Scientist: The target is AVIToxin-VAR1 from Varanus varius: AVITGACDKDLQCGEGMCCAVSLWIRSIRICTPLGSSGEDCHPLSHKVPFDGQRKHHTCPCLPNLVCGQTSPGKYKCLPEFKNVF

The starting antibody Fv, numbered sequentially along each chain, is: VH: QVQLQQSGPRLVRPSQTLSLTCAISGDSVSSSSSVWSWIRQSPSRGLEWLGRTVYRGSWENDYAVSVKSRITVNPDTSRNQFTLQLNSVTPEDTALYYCARTSLETAAFPFDYWGQGTLVTVSS VL: QSALTQPASVSGSPGQSITISCTGTSSVVEYLRYVTWYQQHPDKAPKVLLYYASRRASGVSSRFSGSKSGNTASLTISGLQAEDQADYHCSSVDSSSQPVFGGGTKLTVL

Predicted complex (target, then binder):
């Protein structure tokens, strides 16, 4: 079933969401919106260990976006075909 | 409907302990979906989060760095309330104190219910 | 001091639009998508207006909107009304995963 709070796996969250570590209560994971255009992202946020538990507080970008580097050490969700270096 | 009712003394002498109580109705202090915080407000510092407790199989507490050495937040399941203890107070602790709730139903962290506020003056 | 900076005051006339900024330092800039905006009338507790930077709380007028760009989150109030005169606070989390508040903005409706 789809849930809106604490979660164990992405499939428990609704469309446009993933199960990510809660920034405030780090002992839990919580259904979190996917990254929209221009939002900060972690380049490894799409990688989930085989056991299915994400270790970051950020979700992957929305399906048509990729997490691209915009400057040294800075990553944002960008359109898949856009090149910013 | 969640309601938070505060109680406690309004005048505390320097070096003593400030103790405030927040009674909860419409929710349980031990709800695993609710986080219980103390926040204070003063003209010089504005709103300042002090600490919180949450039940996640055991009680998990966190406190702001500025007060961590002096603060305790204690849940009381039998009375459905939680308390603030702030030790060794000084006049800089004079403020309007609020208790507040956050629901763990979203990854956002709004304080959605607040107590009525207790103005505590620390003075000789 | 605060990792979130707001102007101390803003003013506007009825019917106008105003914007209140909330600018984050490096310790909070990556968390601006979690910004919550509160309205606080005198002698009242704060009330949630927006969360997740732009989502309105239940019962909040569509005249209130939020956005973020770069290191700044913004609250915009359109069609300004006398009852909008209040203090406005932004909040987020810092790199230590603790809630932080901006210094607050007093809005005067003239």
């Amino acid at each position: 079933a789809v849930i809106t709070g604490a979660c164990d796996k992405d499939l428990q969250c609704g469309e446009g969401m993933c199960c990510a570590v809660s920034l405030w209560i780090r002992s839990i994971r919580i259904c979190t919106p996917l990254g929209s255009s221009g939002e900060d992202c972690h380049p490894l946020s799409h990688k989930v260990p085989f056991d299915g538990q994400r270790k970051h507080h950020t979700c992957p970008c929305l399906p048509n976006l990729v997490c691209g580097q915009t400057s040294p050490g800075k990553y944002k969700c960008l359109p898949e075909f856009k090149n910013v270096f | 409907q969640v309601q938070l009712q505060q109680s406690g003394p309004r005048l505390v002498r320097p070096s003593q302990t400030l103790s405030l109580t927040c009674a909860i109705s419409g929710d349980s202090v031990s709800s695993s979906s609710s986080v219980w915080s103390w926040i204070r407000q003063s003209p010089s510092r504005g709103l300042e989060w002090l600490g919180r407790t949450v039940y996640r199989g055991s009680w998990e507490n966190d406190y702001a760095v500025s007060v961590k050495s002096r603060i305790t937040v204690n849940p009381d399941t039998s009375r459905n309330q939680f308390t603030l203890q702030l030790n060794s107070v000084t006049p800089e602790d004079t403020a309007l104190y609020y208790c507040a709730r956050t629901s763990l139903e979203t990854a956002a962290f709004p304080f959605d219910y607040w107590g009525q506020g207790t103005l505590v003056t620390v003075s000789s | 001091q605060s990792a979130l900076t707001q102007p101390a005051s803003v003013s506007g006339s009825p019917g106008q639009s105003i914007t209140i900024s909330c600018t984050g330092t490096s310790s909070v800039v990556e968390y601006l998508r979690y910004v919550t905006w509160y309205q606080q009338h005198p002698d009242k507790a704060p009330k949630v207006l927006l969360y997740y930077a732009s989502r309105r709380a239940s019962g909040v007028s569509s005249r209130f909107s939020g956005s973020k760009s770069g290191n700044t989150a913004s609250l915009t109030i359109s069609g300004l009304q006398a009852e909008d005169q209040a203090d406005y606070h932004c909040s987020s989390v810092d790199s230590s995963s603790q809630p932080v508040f901006g210094g607050g903005t007093k809005l005067t409706v003239l």

Colleague: All structures and changes in binding here are computed predictions, not measurements.

Scientist: The first round is VL R33K. The arginine forms a salt bridge with target E39. What happens?

Colleague: It ranks slightly better and becomes the reference. The lysine only grazes target E39, and VL K68 loses its salt bridge there too, so the contacts don't explain the gain.

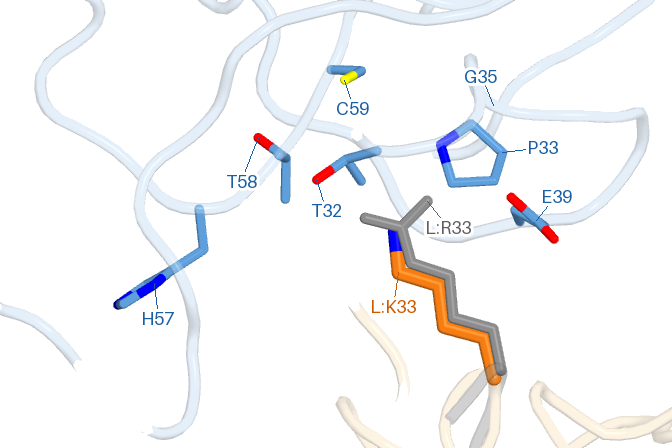
VL R33K near target P33 and E39, with the old side chain gray, the new one orange and target residues blue. Only one of the repeated predictions is pictured each time, with dashes for its possible hydrogen bonds; the text follows the consensus of the predictions, so the two can differ.

Scientist: What about VH A107P + VL R55Y? The alanine brushes target I30, C31 and T32, and the arginine brushes target P33.

Colleague: The pair scores below the reference. The tyrosine settles against target P33, but the proline makes little contact, and VL S97 stops packing against target R26.

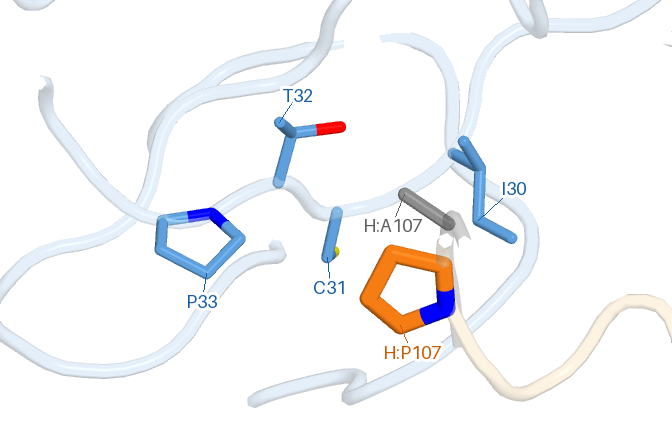
VH A107P beside target I30, C31, T32 and P33.

Scientist: And VH A107P alone, replacing that lightly touching alanine?

Colleague: It ranks worse, with no reliable binding pose predicted. Proline restricts the backbone, which may not suit CDR-H3 in this reference.

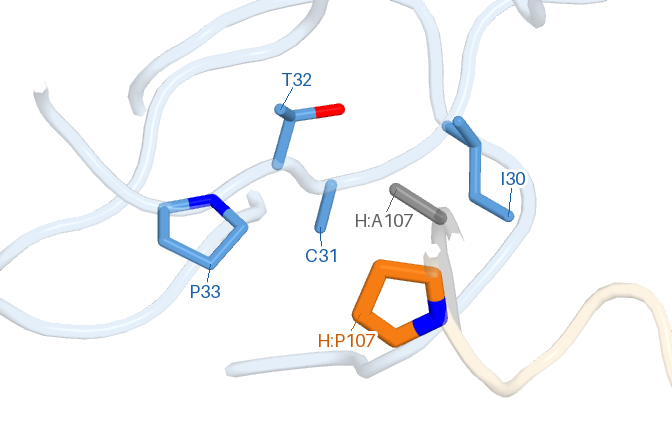
VH A107P with target residues I30 through P33.

Scientist: Take VH V54L+A107P + VL E30R. Besides that alanine, this replaces a valine resting on target I25 and a glutamate skimming target D40.

Colleague: This also falls below the reference. The pose is too uncertain to interpret, though the proline alone could account for the drop.

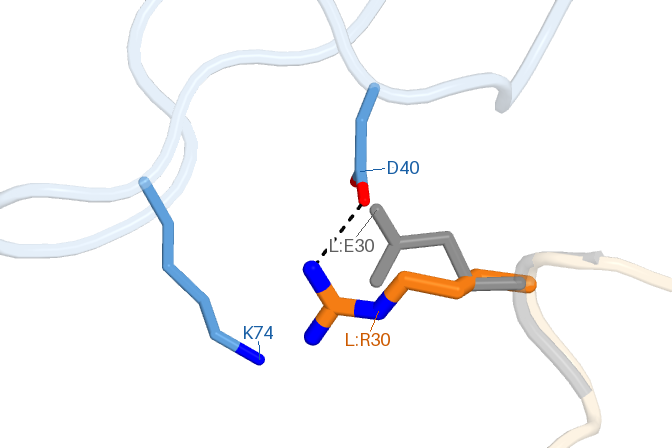
VL E30R near target D40 and K74, with the old binder laid onto the new pose.

Scientist: How does VL S97G+P99L fare? In CDR-L3, the serine hydrogen-bonds to the target's R26 and L23 backbone, and the proline lies against target W24.

Colleague: It ranks far better and is the new reference. Glycine gives up those bonds, while leucine keeps the tryptophan contact. VH R52 gains a hydrogen bond to the target's W24 backbone, and VH L104 and E105 form backbone bonds with target A6 and G5. Leucine may fit the tryptophan better and help the other loops settle, but neither mutation is tested alone.

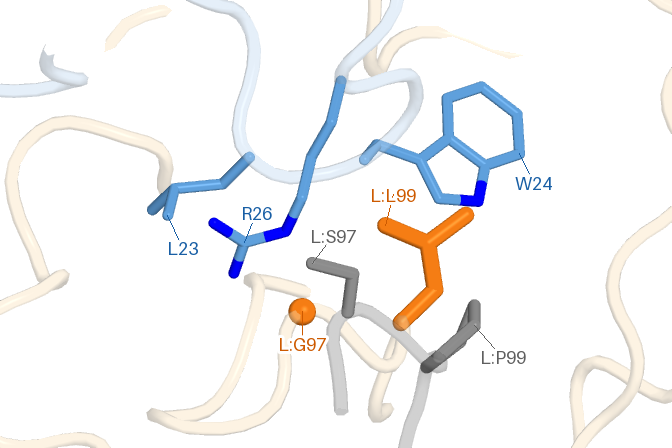
VL S97G+P99L beside target L23, W24 and R26.

Scientist: Next is VH E105K, at the glutamate whose backbone pairs with target G5.

Colleague: It scores about level, so the reference stays. The lysine's backbone bonds to target T4 instead. With contact running through the main chain, charge probably matters little.

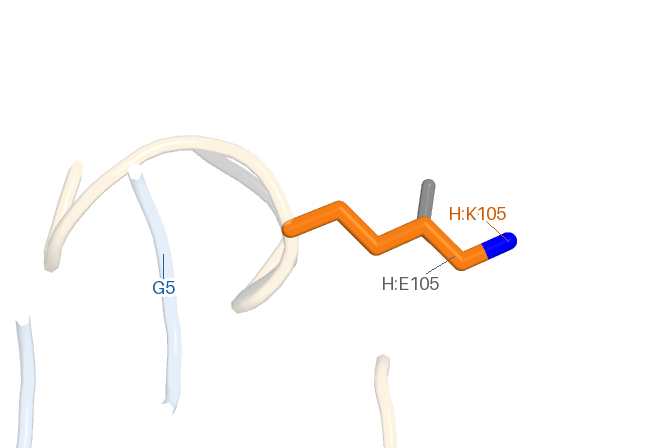
VH E105K next to target G5.

Scientist: What of VH E105K+A107P + VL R55Y? The glutamate bonds to target G5, the alanine now grazes target T4, G5 and I30, and the arginine leans on target M17.

Colleague: Together they score above the reference, and all three carry forward. The lysine makes only light contact, the proline rests on target T4, and the tyrosine spans target M17 and P33. VH F109 also gains target I25 and I30. Broader nonpolar contact may explain it. No single mutation gets the credit, and the proline's effect appears to depend on its surroundings.

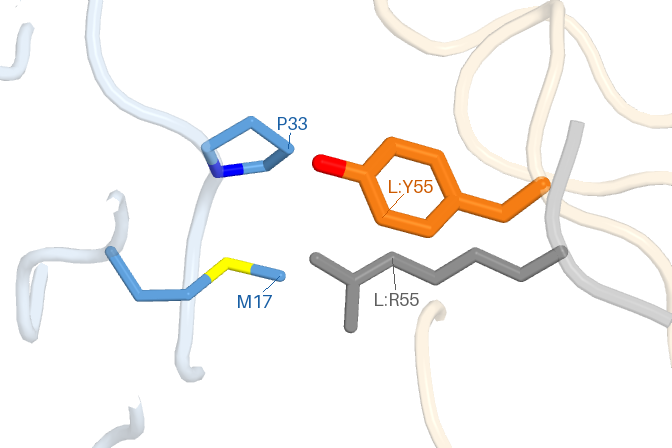
VL R55Y beside target M17 and P33.

Scientist: And VH V54L + VL G97S? The valine now lacks any consistent contact, and the glycine lightly touches target L23, W24 and R26.

Colleague: The ranking hardly moves, and neither is kept. Leucine just reaches target I25, and serine restores the hydrogen bonds to target L23 and R26. Those bonds may only repay the cost of displacing water.

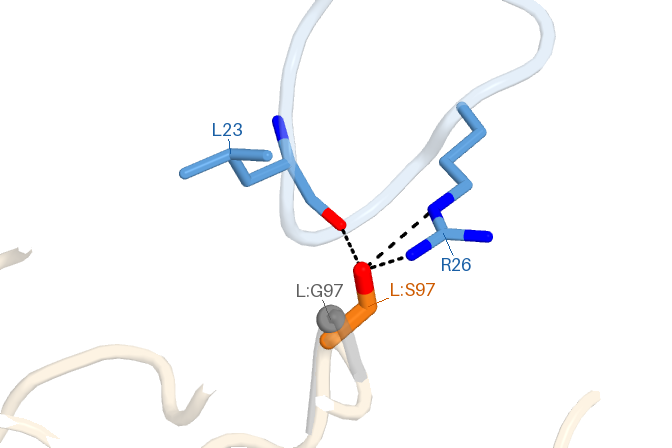
VL G97S near target L23 and R26.

Scientist: Consider VH R56F+L104V + VL Y52H. The arginine and leucine both touch target I28, and the leucine's backbone bonds to target A6. The tyrosine covers target P33 and bonds to the target's C31 backbone.

Colleague: It roughly ties with the reference, which stands. Phenylalanine adds packing with target I25, and valine with target A6. Histidine keeps target P33 but loses the hydrogen bond, so gains and losses may cancel.

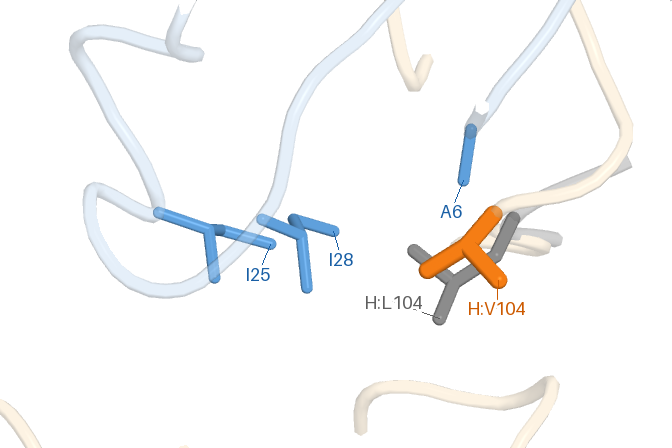
VH L104V among target A6, I25 and I28.

Scientist: What does VL Y34Q do? That tyrosine sits against target L23.

Colleague: It probably ranks worse and is not kept. Glutamine scarcely reaches the leucine, and a polar amide is likely a poorer partner for it than an aromatic ring.

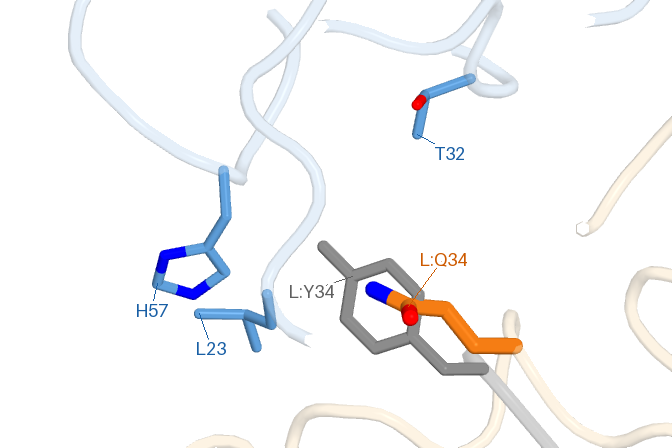
VL Y34Q near target L23, T32 and H57.

Scientist: Then VH T102L + VL S95Y+G97R? The threonine contacts target W24, the serine skims target R26, and the glycine brushes target L23, W24 and R26.

Colleague: That scores far below the reference. Leucine keeps target W24, but VH F111 loses it, and the tyrosine finds no stable partner. Arginine bonds to the target's L23 backbone but brings positive charge close to target R26. Repulsion and crowding could both contribute.

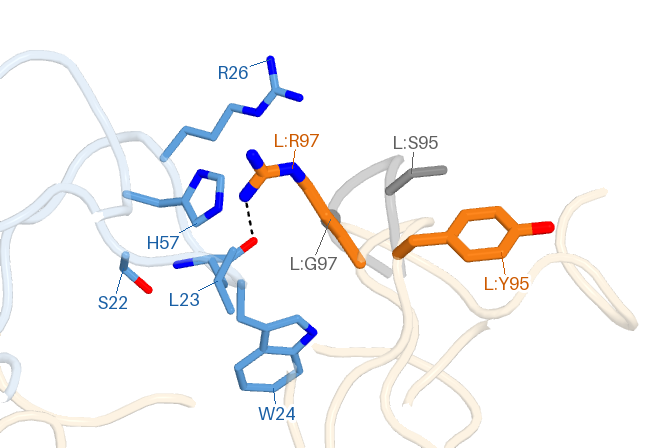
VL S95Y+G97R near target L23, W24 and R26.

Scientist: How about VH A108Y + VL E30N? The alanine grazes target I30. The glutamate forms a salt bridge with target K74 and lies near target D40.

Colleague: There is no real change, and the reference holds. Tyrosine presses against target I30, but VH F109 loses target W24, I25 and I30, apparently trading one contact for others. Asparagine removes both an attraction and a repulsion.

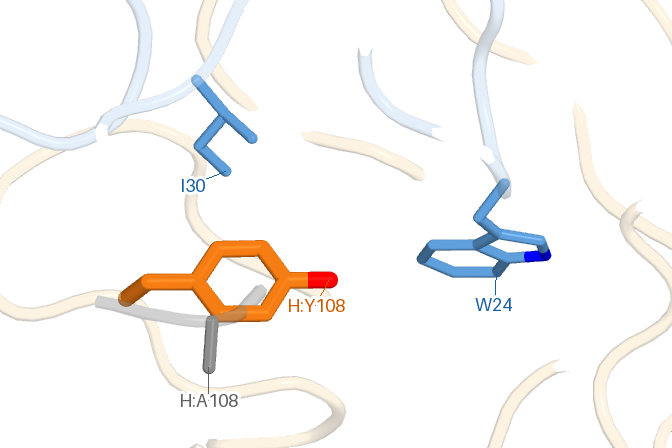
VH A108Y near target W24 and I30, with the old binder laid onto the new pose.

Scientist: And VH T102L by itself, where threonine meets target W24?

Colleague: It ranks worse. Leucine touches target W24 and I25, while VH F109 loses both and VH V35 loses target I25. The larger side chain seems to displace its neighbours.

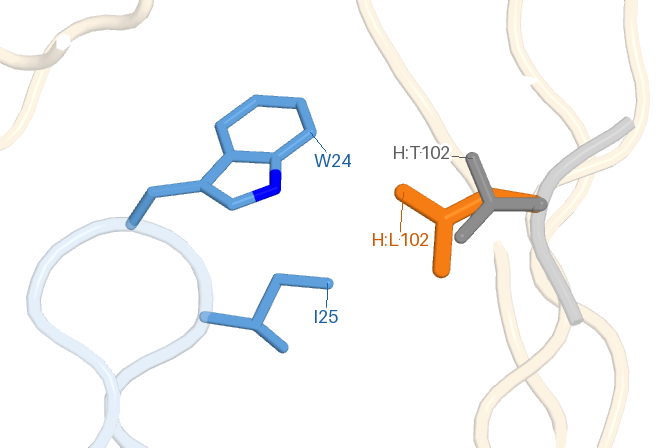
VH T102L beside target W24 and I25.

Scientist: What about VL E30G, removing the glutamate near target D40 and K74?

Colleague: It scores about the same and is not carried forward. Glycine retains only faint contact with target D40. As with asparagine, losing the salt bridge may be offset by relieving the like-charge contact.

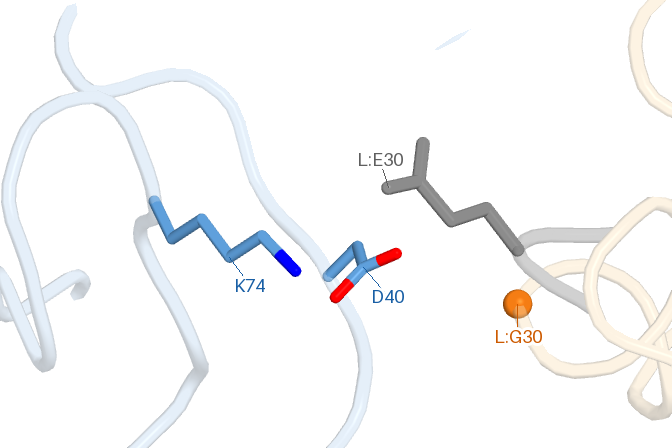
VL E30G near target D40 and K74.

Scientist: How does VL Y55R+L99P compare? The tyrosine covers target M17 and P33, and the leucine lies against target W24.

Colleague: It ranks far worse than the reference. Arginine only brushes target P33. Proline still meets target W24, but VH R52 loses its packing and hydrogen bond there. This suggests the tyrosine, the leucine or both matter, without separating them.

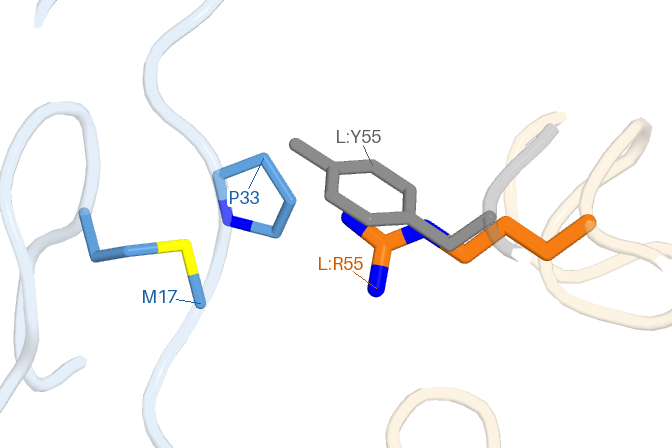
VL Y55R beside target M17 and P33.

Scientist: And VH A108Y+F111V? The alanine skims target I30, and the phenylalanine rests against target W24.

Colleague: The pair lands far below the reference. Tyrosine reaches target P33, but valine has no lasting contact. Target W24 also loses its packing with VH W49 and its hydrogen bond with VH R52. Since VH A108Y is tolerated in another pairing, removing the phenylalanine is the likelier cause.

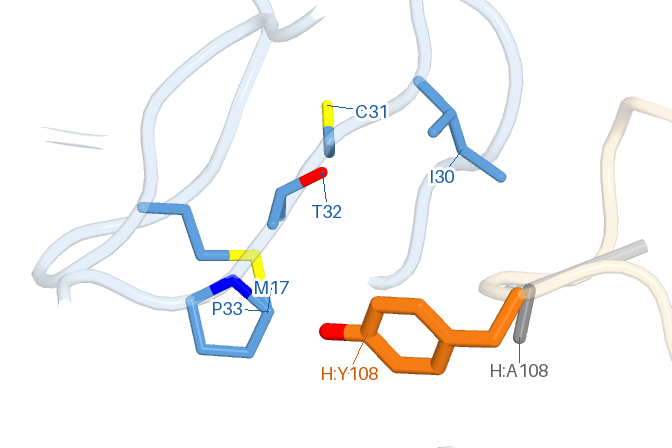
VH A108Y near target M17, I30 and P33.

Scientist: Which design ranks best overall?

Colleague: The one carrying VH E105K+A107P + VL R33K+R55Y+S97G+P99L. It scores far above the start, with a moderately confident predicted interface: VH: QVQLQQSGPRLVRPSQTLSLTCAISGDSVSSSSSVWSWIRQSPSRGLEWLGRTVYRGSWENDYAVSVKSRITVNPDTSRNQFTLQLNSVTPEDTALYYCARTSLKTPAFPFDYWGQGTLVTVSS VL: QSALTQPASVSGSPGQSITISCTGTSSVVEYLKYVTWYQQHPDKAPKVLLYYASYRASGVSSRFSGSKSGNTASLTISGLQAEDQADYHCSSVDSSGQLVFGGGTKLTVL

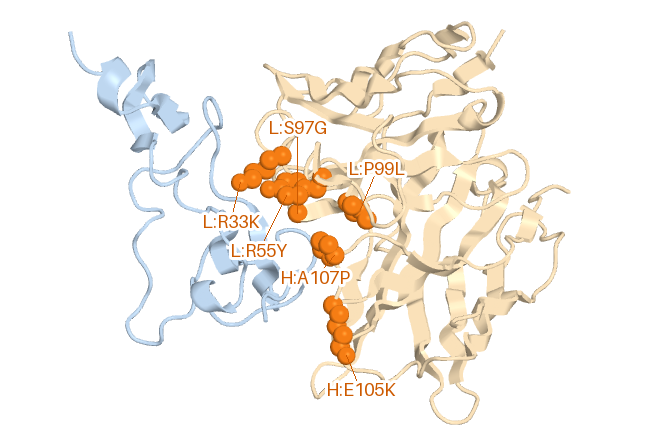
The whole final complex, with the target pale blue, the binder pale orange and side chains that differ from the start as orange spheres.

Scientist: So what does this target want from a binder?

Colleague: The predictions favor a snug, mostly nonpolar cradle around target L23, W24 and I25. The tryptophan sits among aromatic VH W49, F109 and F111, aliphatic VL L99 and small VH T102, with VH R52 bonding to its backbone. VL Y31, Y34 and V93 cover target L23, while VH F109 extends to target I25, I28 and I30.

Around that core, they favor rings at VL Y52 and Y55 against target P33, and a backbone bond from VH L104 to target A6. VL K33 and K68 pair with target E39, whereas charge at VH 105 and VL 30 seems less important.

They disfavor extra bulk at VH 102, and probably losing the ring at VH 111 or VL 34 or placing positive charge beside target R26. Proline at VH 107 appears in a favored design only alongside other mutations, so it is best judged in context.